The target is the small subunit of isopropylmalate/citramalate isomerase from Methanocaldococcus jannaschii: MRSIIKGRVWKFGNNVDTDAILPARYLVYTKPEELAQFVMTGADPDFPKKVKPGDIIVGGKNFGCGSSREHAPLGLKGAGISCVIAESFARIFYRNAINVGLPLIECKGISEKVNEGDELEVNLETGEIKNLTTGEVLKGQKLPEFMMEILEAGGLMPYLKKKMAESQ

The starting design is a 77-residue minibinder: MTIREQFNKNLRGYKRGRKRVEKALAKDPGSKGLKEQLQLYRMLIKVFANSDNASDEVLEMKMDAAMNIIKEMRSQQ

Backbone model:
């Protein structure tokens, strides 16, 4: 996993819930590449056709609220979303995203400072966000070391397999 | 019991388990089963390391990781 990310912004509002991110009818799928075809379709039915690998989602408050489902962040990762930046996250979504290897940054003020289509450079280690389109620099919340370790491994299960191999 | 208190209780349990297995292994150095138990305890303690300033959220995630390690080790029998 790269600690410096560059990508184009897809902007959404407040209270983007898990049904917006991955509608419940798609929970029969379990693979990231399968789920990727349906991500964000509760908010924008055409999103899977428009998104490109490396793209960044920007959300408002309570991104990922609603039902707990790992399928939602897993599908976003499968679609090639490099990072989700939001004013705040529902905590279960936040933890699920880390566990499936989807980087997240909480950044107050992000909604006011970023527009759809902007290019961002994000440093996951420091939480620094550079808006390459406007020249503005924002400070997101730095991820705790344990969460970064999970992300660097690609998720909780890869992290555990790595730890198990290291202790042989 | 707070999240911190539960975390510390679990860590103390893992440390006691390691010590118990080390003593048993000193008396039976060829035991494959004791070597595997020692490796498990060492890994659990390593996951819990460096947690003095960790938030409750991080502590909960570490305890969940430990449960997954135990579950994974048992499924390989």
């Amino acid at each position: 996993m790269r600690s410096i990310i560059k990508g184009r912004v897809w902007k959404f509002g407040n209270n983007v819930d898990t049904d917006a991110i991955l509608p419940a009818r798609y929970l029969v799928y379990t693979k990231p590449e399968e789920l990727a075809q349906f991500v964000m379709t509760g908010a924008d039915p055409d999103f899977p056709k428009k998104v490109k690998p490396g793209d960044i989602i920007v959300g408002g408050k309570n991104f990922g609220c609603g039902s707990s489902r790992e399928h939602a962040p897993l599908g976003l990762k499968g679609a090639g979303i490099s990072c989700v930046i939001a004013e705040s996250f529902a905590r279960i979504f936040y933890r699920n995203a880390i566990n499936v290897g989807l980087p997240l940054i909480e950044c107050k003020g992000i909604s006011e400072k970023v527009n759809e289509g902007d290019e961002l450079e994000v440093n996951l280690e420091t939480g620094e966000i550079k808006n390459l389109t406007t020249g503005e620099v924002l400070k997101g919340q730095k991820l705790p070391e344990f969460m970064m370790e999970i992300l660097e491994a690609g998720g909780l299960m890869p992290y555990l397999k790595k730890k198990m191999a290291e202790s042989q | 019991m707070t999240i911190r208190e539960q975390f510390n209780k679990n860590l103390r349990g893992y440390k006691r388990g390691r010590k118990r297995v080390e003593k048993a292994l000193a008396k039976d150095p060829g035991s494959k089963g004791l070597k595997e138990q020692l490796q498990l305890y060492r890994m659990l303690i390593k996951v819990f390391a460096n947690s003095d300033n960790a938030s409750d959220e991080v502590l909960e995630m570490k305890m969940d990781a430990a449960m997954n390690i135990i579950k994974e080790m048992r499924s390989q029998q």

The site is mostly helical. The target offers positive charge at Arg91 and Arg95, a hydrophobic patch around Ile98, Phe146 and Met147, and a stretch running from Leu156 to Gln168. The binder meets these with helices 2 and 3. All structures and changes in binding described here are predicted, not measured. Each mutant is compared with the baseline, the best design so far.

The first mutant, glycine 13 to glutamine, leaves predicted binding unaffected. This position in binder helix 1 makes no lasting contact with the target as either residue. The starting design remains the baseline.

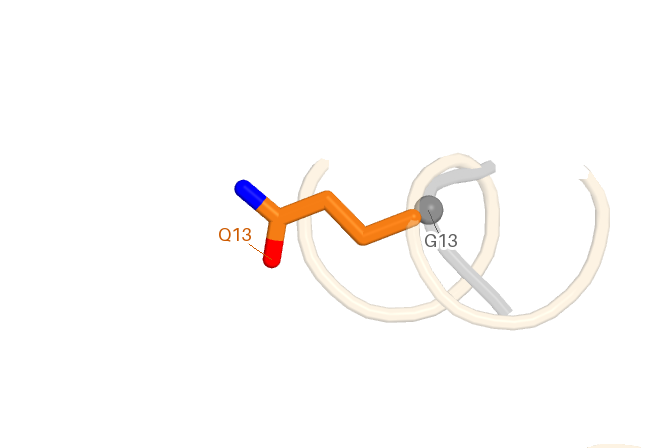
Glycine 13 to glutamine, with the old residue gray and the new orange; target residues, blue in close-ups, are too distant to appear. Throughout, dashed lines are the polar contacts of just the one model drawn; the text counts only contacts that most of the models share.

Glutamine 39 to histidine, glutamate 60 to tryptophan and methionine 61 to valine come together, and predicted binding worsens greatly. In the baseline, Gln39 of helix 2 touches target Gln168. On helix 3, Glu60 forms a salt bridge with target Arg95, while Met61 lies against target Arg95, Ile98, Phe146 and Met147. A short valine might leave that patch uncovered, but the mutant cannot be placed reliably on the target, and no single substitution can be blamed. All are discarded.

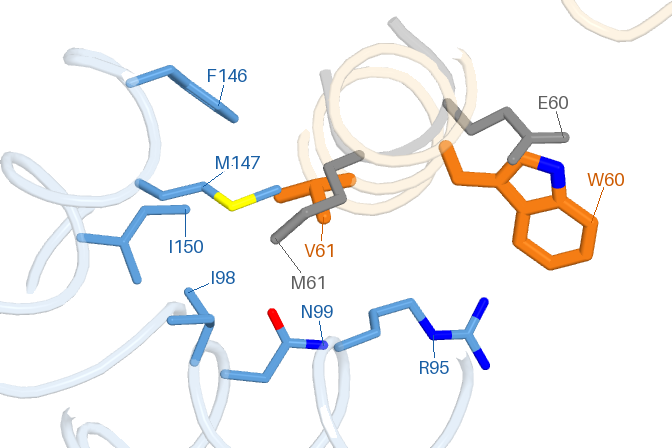
Methionine 61 to valine and glutamate 60 to tryptophan, with target Arg95, Ile98, Phe146 and Met147.

For glutamate 57 to glutamine, the computed effect on binding is negative. Glu57, on helix 3, pairs with target Arg91 and rests against Arg95 and Met147. Glutamine touches target Tyr94 and Met147 but loses the salt bridge, and binder Glu60 switches from target Arg95 to Arg91. Since glutamine and glutamate are similar in size, the missing charge is the likely cause. Glu57 stays.

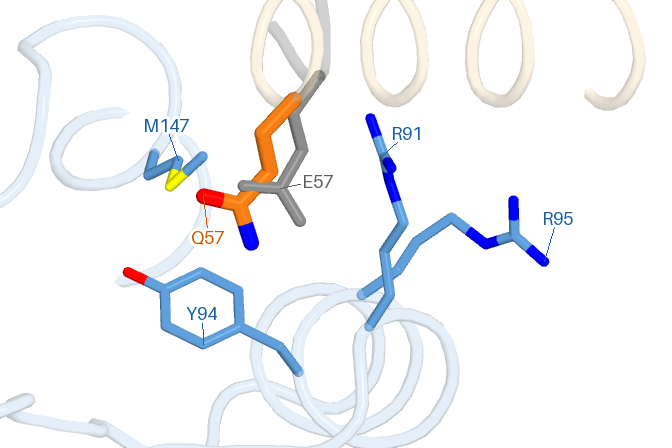
Glutamate 57 to glutamine, with target Arg91, Tyr94, Arg95 and Met147.

Against the baseline, the methionine 43 to alanine mutant ranks far higher for predicted binding. Met43, on helix 2, contacts only target Met164. Alanine fits against both Lys163 and Met164, and its backbone hydrogen-bonds to target Ser167. Binder Gln39 and Ile69 also reach Met164. The smaller side chain apparently lets the helices approach more closely. This mutant becomes the baseline.

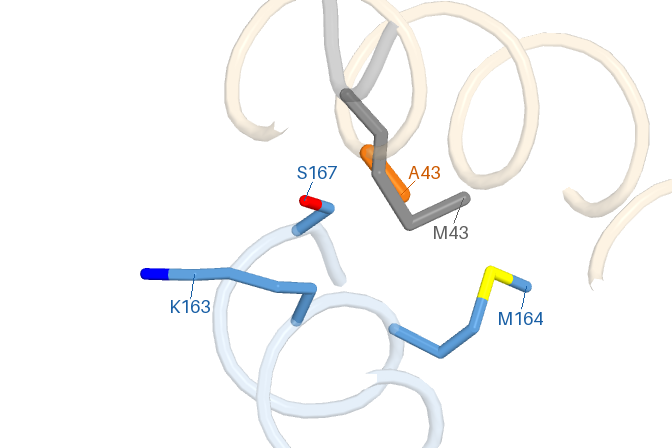
Methionine 43 to alanine, with target Lys163, Met164 and Ser167.

The arginine 42 to lysine mutant shows essentially unchanged binding in the model. Arg42, on helix 2, only grazes target Ser167 and Gln168, and lysine grazes Ser167 alone. Exchanging one positive residue for another seems to matter little at this edge, and Arg42 is retained.

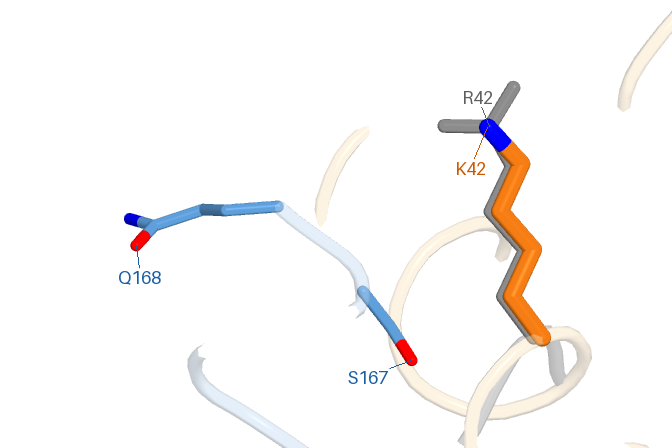
Arginine 42 to lysine, with target Ser167 and Gln168.

Changing asparagine 50 to lysine and glutamate 72 to tryptophan is predicted to stabilize the complex. Position 50, in a binder loop, has no persistent contact before or after. On helix 3, Glu72 scarcely reaches target Met157, whereas tryptophan lies against both Met157 and Lys161. Its broad ring plausibly covers the methionine and the hydrocarbon part of the lysine, although neither substitution is tested alone. Both enter the baseline.

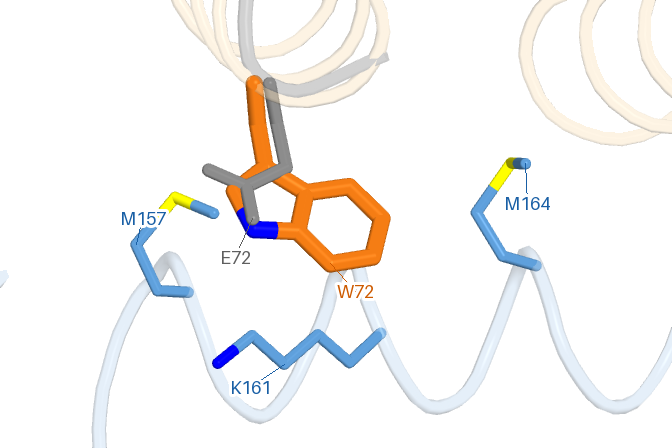
Glutamate 72 to tryptophan, with target Met157, Lys161 and Met164.

The net result of valine 47 to isoleucine, phenylalanine 48 to lysine and asparagine 68 to glutamine is little change in predicted binding. On helix 2, position 47 trades target Phe146 for Leu160, while position 48 stays out of the interface. On helix 3, either amide at 68 touches target Leu156. A new salt bridge from binder Asp64 to target Arg95 brings no evident benefit, and the baseline stands.

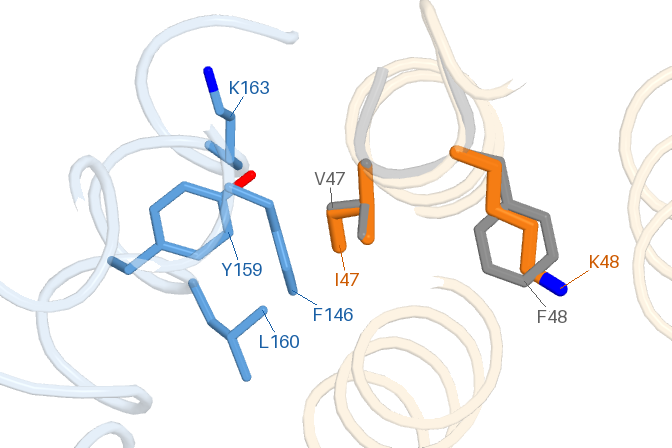
Valine 47 to isoleucine and phenylalanine 48 to lysine, with target Phe146, Tyr159, Leu160 and Lys163.

Valine 47 to isoleucine is next combined with aspartate 52 to glutamate and isoleucine 69 to leucine: predicted binding improves slightly. Here Ile47 keeps valine's contact with target Phe146 and adds Tyr159. Binder loop position 52 makes no regular contact, and Leu69 on helix 3 meets target Leu160 and Met164 just as isoleucine does. A snugger hydrophobic fit may explain the gain, but Ile47 also appears in the preceding neutral mutant and cannot take sole credit. All three are carried forward.

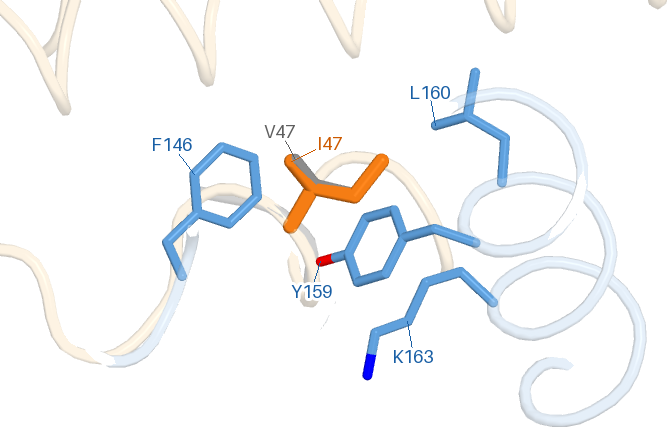
Valine 47 to isoleucine, with target Phe146, Tyr159, Leu160 and Lys163.

For methionine 73 to tryptophan, computed binding is level with the baseline. Met73, on helix 3, rests on target Met164, which the larger ring only brushes. Extra bulk supplies no extra packing here, so methionine stays.

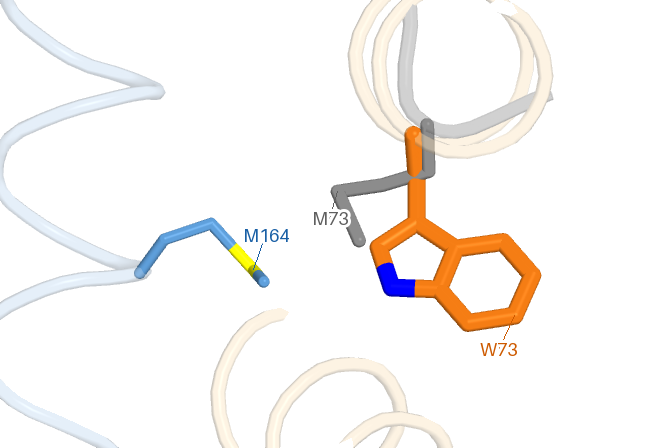
Methionine 73 to tryptophan, with target Met164.

A mutant combining alanine 65 to valine, asparagine 68 to glutamine and tryptophan 72 to leucine ranks about equally with the baseline for predicted binding. Ala65, on helix 3, makes only glancing contacts, whereas valine presses against target Phe146, Leu156 and Tyr159. Gln68 still touches target Leu156, and Leu72 keeps target Met157 but loses Lys161. Gains and losses may cancel, and none of the substitutions is kept.

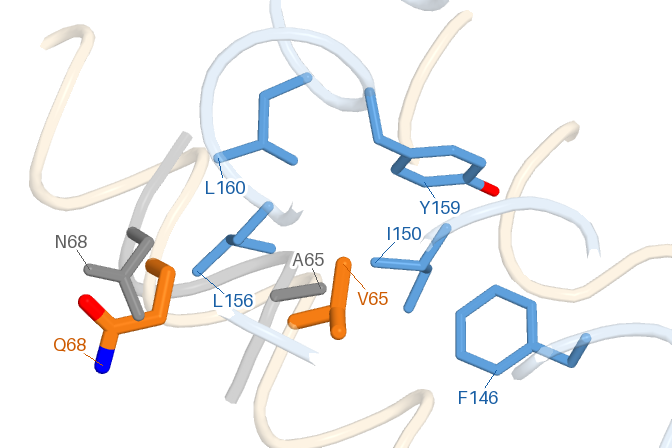
Alanine 65 to valine and asparagine 68 to glutamine, with target Phe146, Leu156, Tyr159 and Leu160.

The lysine 62 to tryptophan mutant shows far poorer predicted binding. Lys62, on helix 3, lies against target Phe146, presumably using its flexible hydrocarbon stem. A rigid ring may crowd this region, but the mutant has no dependable bound structure with which to check that idea. Lys62 is retained.

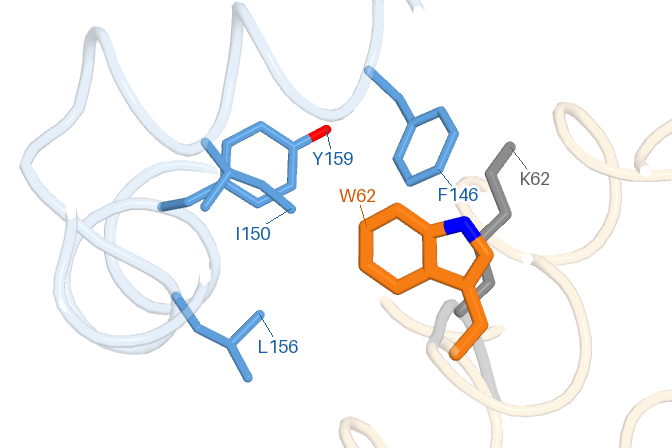
Lysine 62 to tryptophan, with target Phe146, Ile150, Leu156 and Tyr159.

Changing asparagine 8 to aspartate, alanine 26 to lysine and asparagine 68 to glutamine leaves the modelled complex about as stable as before. The first two positions lie on helix 1 and do not engage the target, while Gln68 preserves the contact with target Leu156. The baseline is unchanged.

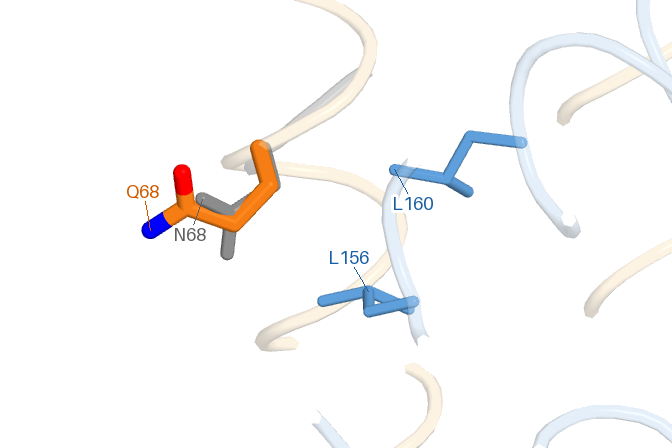
Asparagine 68 to glutamine, with target Leu156 and Leu160.

The result of glutamine 39 to valine with glutamate 60 to tryptophan is much the same predicted binding. Val39 retains contact with target Met164, Ser167 and Gln168 but lacks glutamine's hydrogen bond to the Met164 backbone. Trp60 still leans on target Arg95, without the salt bridge. A new pairing of binder Lys50 with target Glu145 may compensate. Neither substitution is adopted, but tolerance of Trp60 here suggests that His39 or Val61 contributes to the second mutant's large loss.

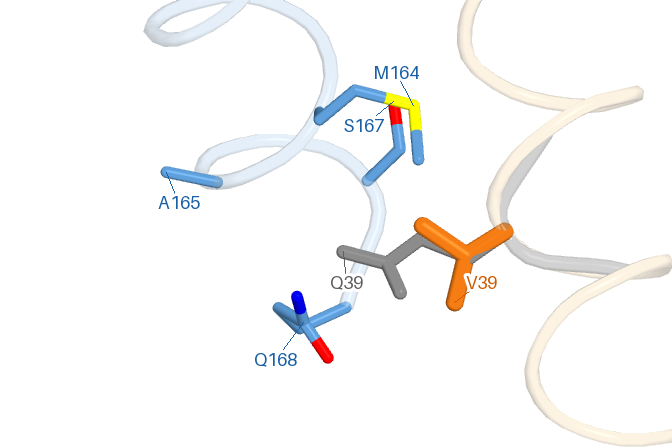
Glutamine 39 to valine, with target Met164, Ala165, Ser167 and Gln168.

Asparagine 68 to glutamine is now examined alone, and predicted binding holds. Both side chains meet target Leu156, so the extra methylene seems to add little. Binder Lys50 again pairs with target Glu145, without apparent advantage. Asn68 stays.

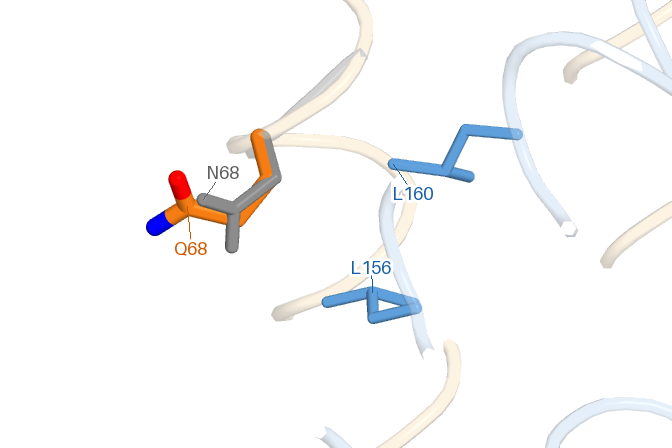
Asparagine 68 to glutamine, beside target Leu156 and Leu160.

For lysine 19 to alanine, leucine 40 to tyrosine and methionine 73 to tyrosine, the computed effect on binding is roughly neutral. Position 19, on helix 1, remains outside the interface, and position 40, on helix 2, skims target Met164 as either residue. Tyr73 loosens its hold on Met164, while binder Trp72 gains that residue and loses target Lys161. Contacts appear merely redistributed, and the mutant is set aside.

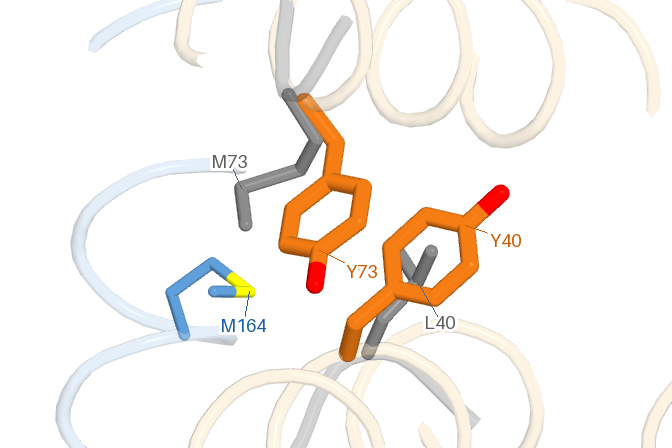
Methionine 73 to tyrosine and leucine 40 to tyrosine, with target Met164.

The best design overall carries Ala43, Ile47, Lys50, Glu52, Leu69 and Trp72, and is predicted to bind far better than the start: MTIREQFNKNLRGYKRGRKRVEKALAKDPGSKGLKEQLQLYRALIKIFAKSENASDEVLEMKMDAAMNLIKWMRSQQ

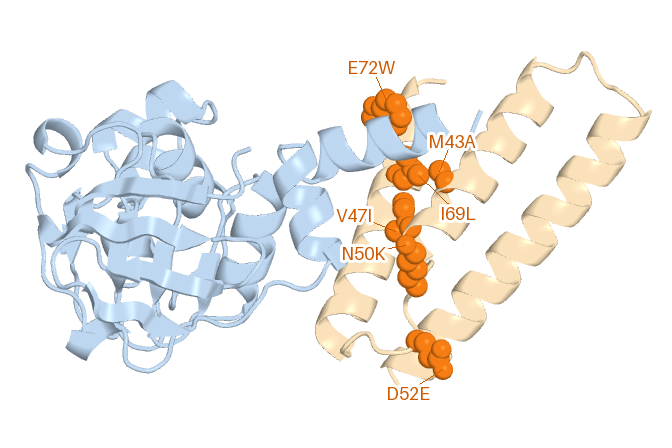
The final complex, with the target pale blue, the binder pale orange and side chains that differ from the start as orange spheres.

The predictions favor a binder that answers target Arg91 and Arg95 with negative charge, particularly at position 57; the charge at 60 appears more dispensable. Around target Phe146, they favor nonpolar packing from binder Ile47, Val58, Met61 and the stem of Lys62. Against target Lys163 and Met164, a small side chain at binder position 43 gives the clearest gain. Binder Leu69 and Trp72 cover the neighboring surface from target Met157 to Met164, though their support comes from combined substitutions.

The changes to avoid are restoring methionine at 43, neutralizing 57, placing tryptophan at 62, and combining His39, Trp60 and Val61. The substitutions tried on helix 1, a longer amide at 68 and aromatic rings at 73 offer no predicted benefit.